# Tuning a nanobody against a ComGF family protein

The target is a ComGF family competence protein from an unclassified Virgibacillus, and the sequence used here may be a single domain of it.

Target sequence: MLKSISNQSDIHELSIQQFFQHLRNEVMQATDIRIVANKLLLESNGATVSFELYQELIRRQVNGLGHEIYVRGVKDFSLAPLSYGFQIIITSTEGDTFEKDIILYE

The site combines strand residues, including the run from T31 to I35, with neighboring loops. The binder is a nanobody of 122 residues.

Starting design: QVQLQESGGGSVQAGGSLKLSCAASGRTFSLYSMGWFRQAPGQDREFVATISSEGLKTYADSVKGRFTISRDNAKNTGYLQMNSLKPEDTAVYYCAAFDGIIVRNPSRVDYWGQGTQVTVSS

Here is the predicted structure of the unmutated complex.
Amino acid sequence: MLKSISNQSDIHELSIQQFFQHLRNEVMQATDIRIVANKLLLESNGATVSFELYQELIRRQVNGLGHEIYVRGVKDFSLAPLSYGFQIIITSTEGDTFEKDIILYE
Amino acid sequence: QVQLQESGGGSVQAGGSLKLSCAASGRTFSLYSMGWFRQAPGQDREFVATISSEGLKTYADSVKGRFTISRDNAKNTGYLQMNSLKPEDTAVYYCAAFDGIIVRNPSRVDYWGQGTQVTVSS
């Protein structure tokens, strides 16, 4: 069964905002934060959690396993280090961009 | 491939100061984050401070307010200024380089130096 897509711009915004909120929560609990090969890697509770663009999906894995989908319809998932944290830029397949700065300053 | 060499270790009385240096050679130092870790006898290597390639600094709670990490990319050198030293700061201090924003787990460090001894007597 294929996922029904209606009001796709609204659905993308909601799912992307939920992803940003979830990601911020996971990042704040992580001991180590790395960007490697366009993946965000977080060390949390003895495990490596990753977020990556896989095909047109942002997926989460734990220790390289699993296929937990957080965002659909993603063309680009960009991660850039900043002097106070890092920036996430998501470009949807519809061409919309969504940005979030994750602040890690102590 | 990055090569790291620490210097500046030594013996000091409690309350004193030392400044450690880490000279890097090989690939461009500015592309890597760096840090300082330490290992006391019979203990695991532990996180002290990190500074990302973009300048984000983190510190272990035990050293906050007393230690300052810095880097000079033009000289391919990192530094750890250690003030108000305590006997529990006695350890071998290791320079670290890694590809990441924050690395506190020693198993995630990409390159290590050989270490420099710091001894703080009471």

Numbering is sequential along each chain, with no antibody scheme applied. Every structure and every effect on binding described here is a computer prediction, not a measurement.

In the starting model, the binder's CDR3 loop lies along target residues T31 to I35, while CDR2 meets the stretch from target P81 to Y84 and the tail at L104 and E106. Each trial makes one change to the best design so far and is judged against it.

## CDR3 beside the target's strand

Trial 1 introduces G100L, and the binder is predicted to bind the target far less readily. Binder G100 only grazes target I33 and R34, yet with leucine there the complex cannot be modelled reliably. Glycine has no side chain and allows unusual backbone angles, and either property could matter here.

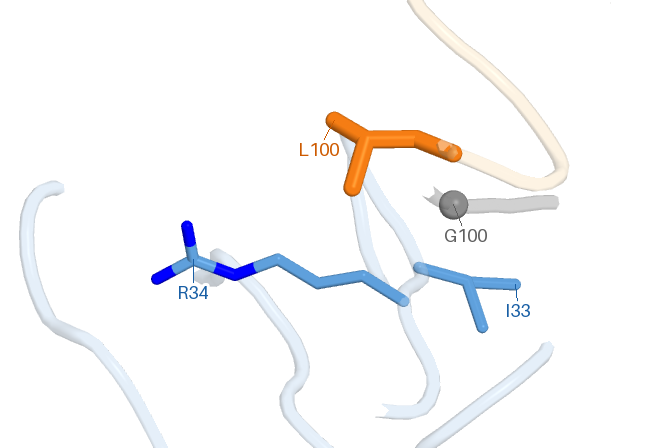
G100L near target I33 and R34, with the old side chain in gray, the new one in orange and target residues in blue. In every panel, a dashed line is a polar contact in that particular model; the discussion ignores those that don't recur across predictions.

In trial 2, the N105R variant's predicted affinity decreases. The backbone at binder position 105 keeps its hydrogen bond to target D32, and the arginine adds contact with D32 and a salt bridge to target E43. Binder R104 also settles against target T31. These apparent gains do not explain the decline, a reminder that a new salt bridge need not help.

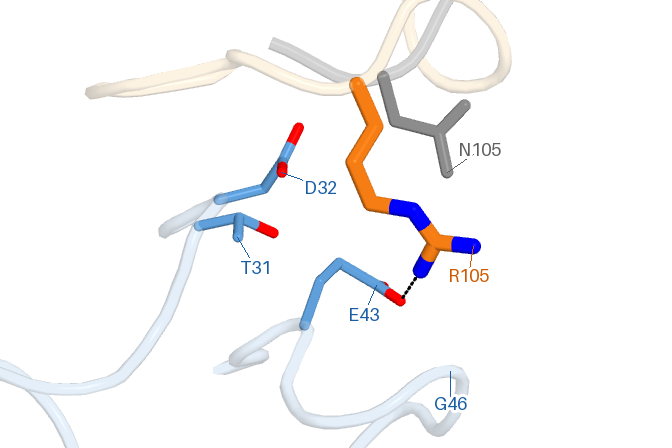
N105R beside target T31, D32 and E43.

After G100F in trial 3, the expected affinity is much lower. Glycine's light touch on target I33 and R34 again gives way to an uncertain binding arrangement. An aromatic ring appears no easier to accommodate than leucine.

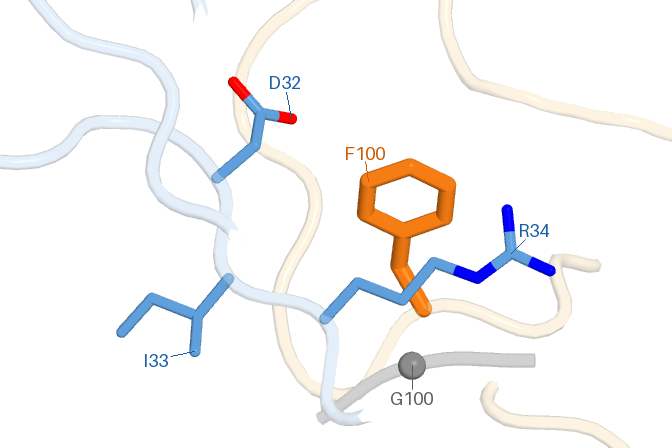
G100F near target D32, I33 and R34.

## The CDR2 flank and the middle of CDR3

Trial 4 tests T58A, a probable wash for binding. Binder T58, in CDR2, rests against target E106, which the shorter alanine scarcely reaches. That contact seems to contribute little, and threonine stays.

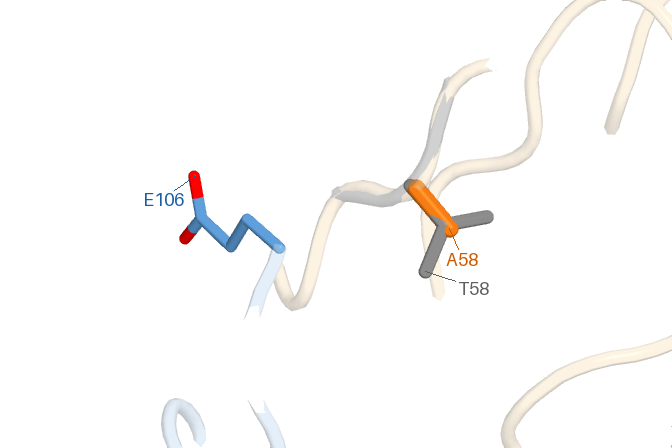
T58A next to target E106.

With G55N in trial 5, the binder is predicted to hold the target about as firmly. Both glycine and asparagine at this CDR2 position merely brush target S83. The added amide finds no evident partner, and the change is not kept.

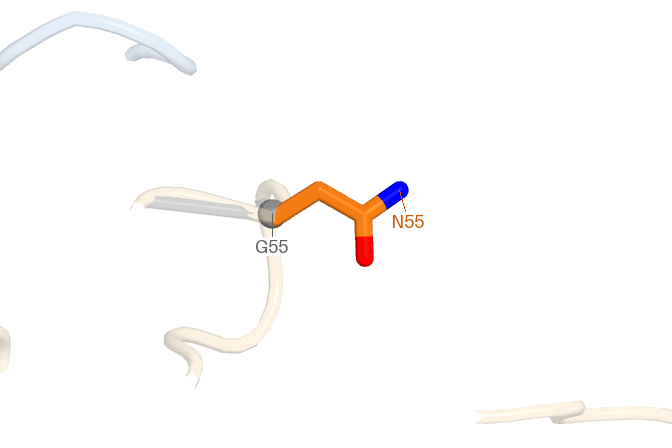
G55N, with no target residue close enough to be drawn.

Once I101T is made in trial 6, the modelled interaction is severely undermined. Binder I101 pairs its backbone with that of target I33 and nestles its side chain among target I33, I35 and F86. The threonine variant has no dependable placement on the target. Its smaller, polar side chain probably covers this hydrophobic patch poorly.

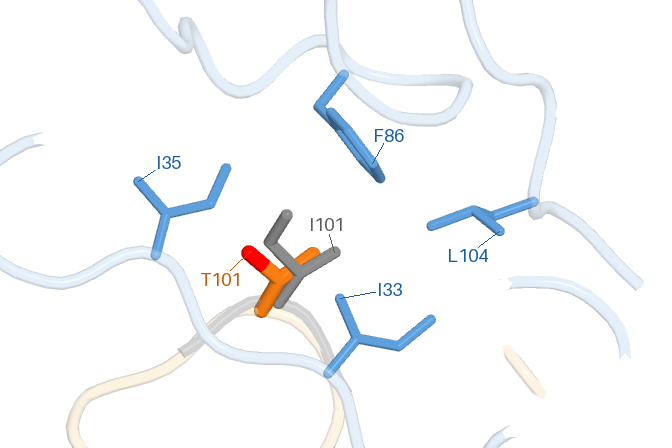
I101T among target I33, I35, F86 and L104.

Carrying G100R in trial 7, the binder is expected to bind much less readily. Where glycine skims target I33 and R34, arginine leaves the position of the binder unresolved. Aliphatic, aromatic and charged replacements now share this result, which suggests a problem of space or backbone shape more than of any one chemistry.

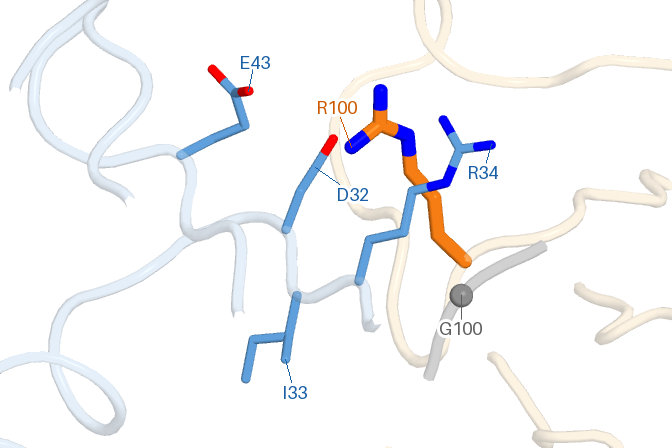
G100R near target D32, I33, R34 and E43.

In trial 8, the V103L variant's computed affinity is roughly maintained. Binder V103 leans on target R34, whereas leucine leans on target D32. Nearby, binder I102 gains contact with target I33, and binder R104 loses its hydrogen bond to the backbone of target T31. The gains and losses may cancel, and valine remains.

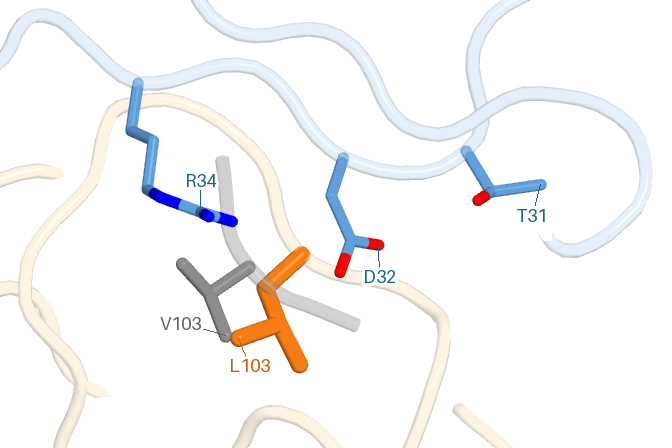
V103L beside target T31, D32 and R34.

After L56I in trial 9, the predicted affinity is lower. Binder L56, in CDR2, spans target Y84 and L104. Isoleucine touches target S83, Y84 and G85 but lets go of L104. The two side chains are the same size, so leucine's branching farther from the backbone is probably what lets it reach both hydrophobic partners.

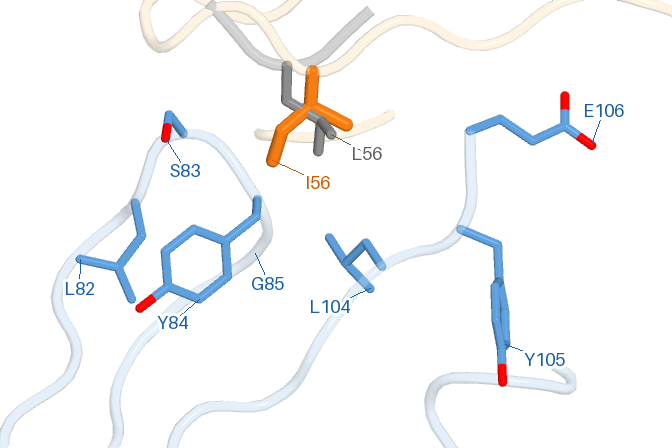
L56I with target S83, Y84, G85 and L104 among the surrounding residues.

Trial 10 tests V103N, which probably leaves binding about where it is. Valine's contact with target R34 is replaced by faint contact with target T31 and D32, and the backbone of binder N105 loses its hydrogen bond to D32. The position evidently tolerates a polar residue, but the change is not carried forward.

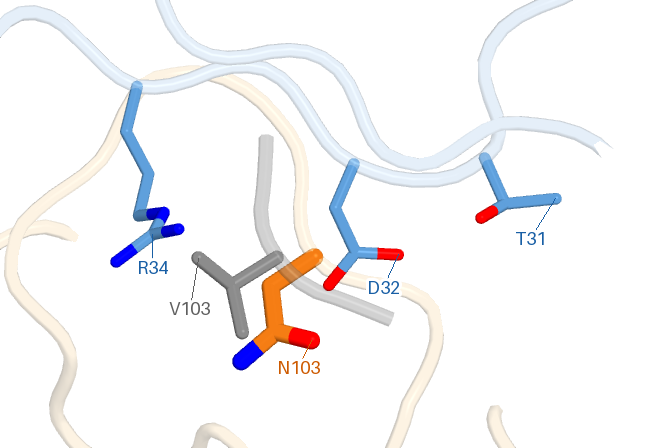
V103N beside target T31, D32 and R34.

With I102F in trial 11, the binder is expected to hold the target less firmly. Binder I102 makes a backbone hydrogen bond to the backbone of target I33, while the phenylalanine variant yields no trustworthy model of the complex. Isoleucine branches close to the backbone and favors an extended chain, so replacing it may unsettle this pairing.

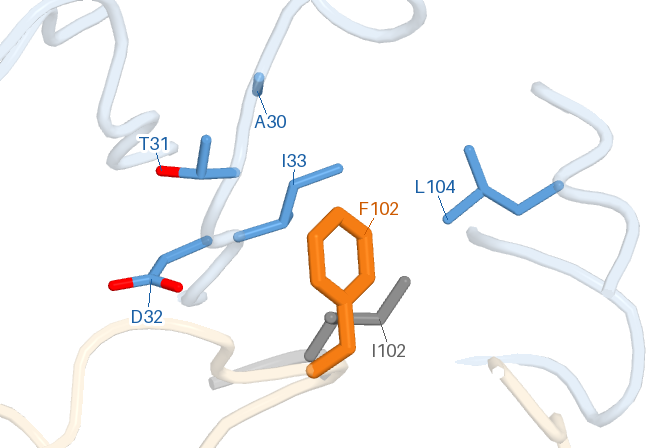
I102F near target T31, D32, I33 and L104.

Once T58F is made in trial 12, the predicted interaction is essentially preserved. The ring keeps threonine's contact with target E106 and also reaches target L104. The backbone of binder Y59 gains a hydrogen bond to E106, and binder I102 gains contact with target I33. With neither a smaller nor a larger residue making a clear difference, position 58 looks permissive, and threonine is retained.

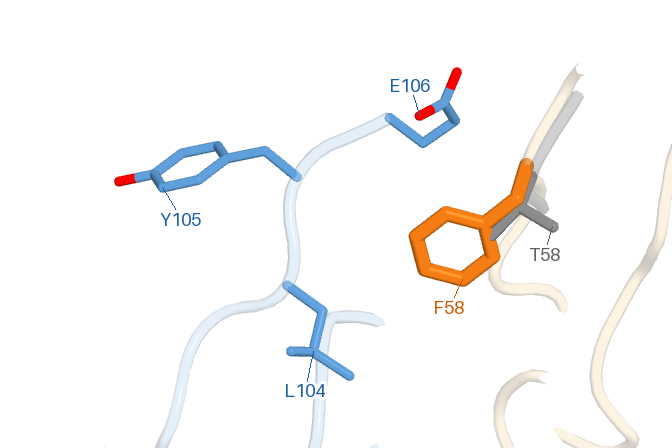
T58F beside target L104, Y105 and E106.

Bearing S53A in trial 13, the binder is predicted to bind more readily. Neither serine nor alanine at this CDR2 position makes lasting contact with the target, so the contacts do not explain the gain. Removing the hydroxyl might influence the shape of the loop. The S53A variant becomes the best design so far.

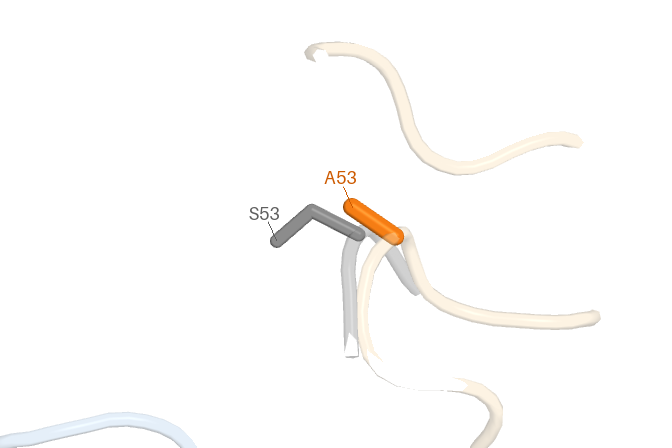
S53A, with no target residue near enough to be drawn.

## CDR3 from position 102 onward

In trial 14, the V103I variant's predicted affinity increases. In the design carrying S53A, binder V103 only brushes target D32, whereas isoleucine fits against both D32 and R34. It keeps valine's branching and adds a carbon, which may let it span two residues that neither leucine nor asparagine engages together. V103I joins S53A in the best design so far.

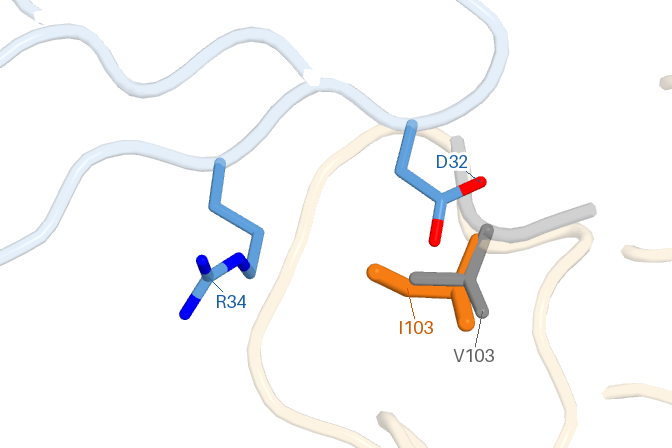
V103I alongside target D32 and R34.

After R104Y in trial 15, the computed affinity is far lower. Binder R104 lies against target T31 and hydrogen bonds to its backbone, while its own backbone bonds to target D32. With tyrosine, the model cannot settle on how the proteins meet. A rigid, neutral ring probably cannot reproduce arginine's flexible reach and hydrogen bonding.

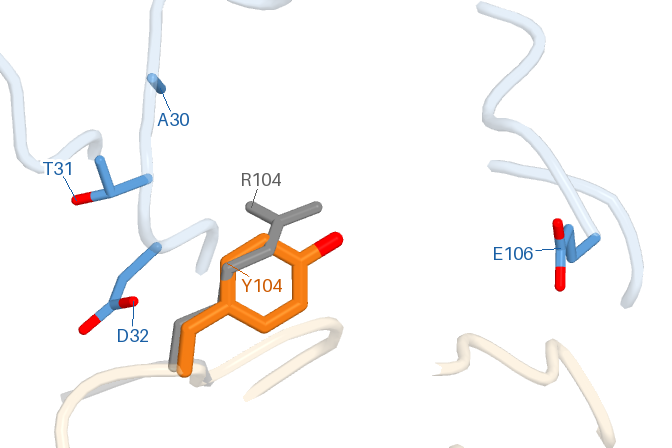
R104Y near target A30, T31, D32 and E106.

Trial 16 tests I102M, a probable impairment of binding. Binder I102 now touches target L104 as well as pairing with the backbone of target I33. Methionine keeps that pairing but trades L104 for target T31 and I33. Like phenylalanine, it lacks a branch next to the backbone, which again suggests that isoleucine's shape suits this position.

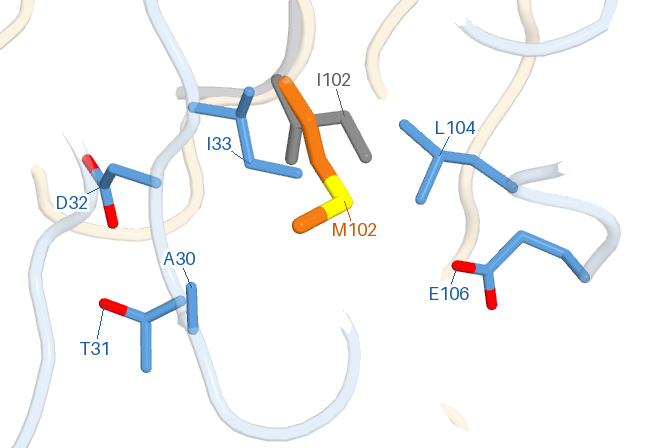
I102M among target T31, I33 and L104.

With R108G in trial 17, the binder is predicted to hold the target more firmly. Binder R108 forms a salt bridge with target E43 and a hydrogen bond to target T48, but it also presses against the like-charged target R34. Glycine gives up those bonds and hardly meets R34, while binder N105 gains a hydrogen bond to target T31 and closer contact with D32. Relief of repulsion and a better seated loop plausibly outweigh the losses. The change is kept.

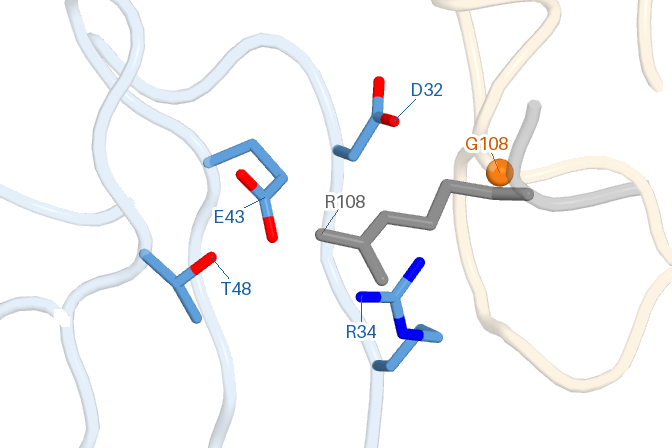
R108G near target D32, R34, E43 and T48.

## The interface as a whole

The best design overall combines S53A, V103I and R108G. It is predicted to bind far better than the starting design, and its interface is modelled with confidence.

Final design: QVQLQESGGGSVQAGGSLKLSCAASGRTFSLYSMGWFRQAPGQDREFVATISAEGLKTYADSVKGRFTISRDNAKNTGYLQMNSLKPEDTAVYYCAAFDGIIIRNPSGVDYWGQGTQVTVSS

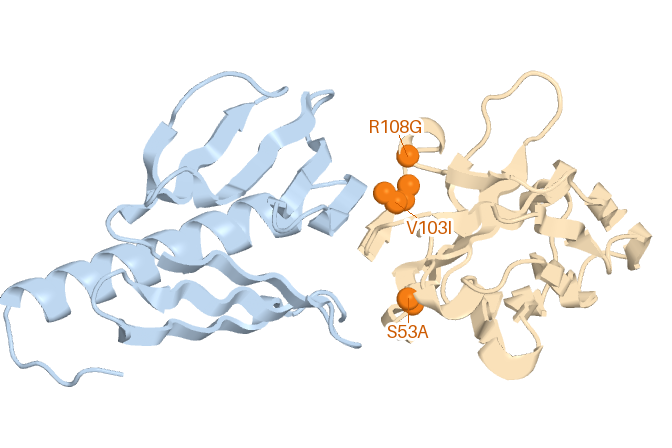
The final complex, with the target in pale blue, the binder in pale orange and the side chains that differ from the start as orange spheres.

The predictions favor a CDR3 that pairs its backbone with target I33 through binder positions 101 and 102. Isoleucine is the preferred residue at both, covering target I33, I35 and F86 from 101 and touching target L104 from 102. Another isoleucine at 103 spans target D32 and R34. Binder R104 and N105 supply hydrogen bonds along target A30 to D32, and glycine is favored at 100 and over arginine at 108.

In CDR2, the models favor leucine at 56 against target Y84 and L104, and alanine at 53 for reasons that remain unclear. Binder E54 touches target P81 and L82 but is untested, while positions 55 and 58 accept the changes tried.

The predictions argue against bulk at binder position 100, a small polar residue at 101, phenylalanine or methionine at 102, tyrosine at 104, and arginine at 105 or 108, even where that arginine forms a salt bridge with target E43.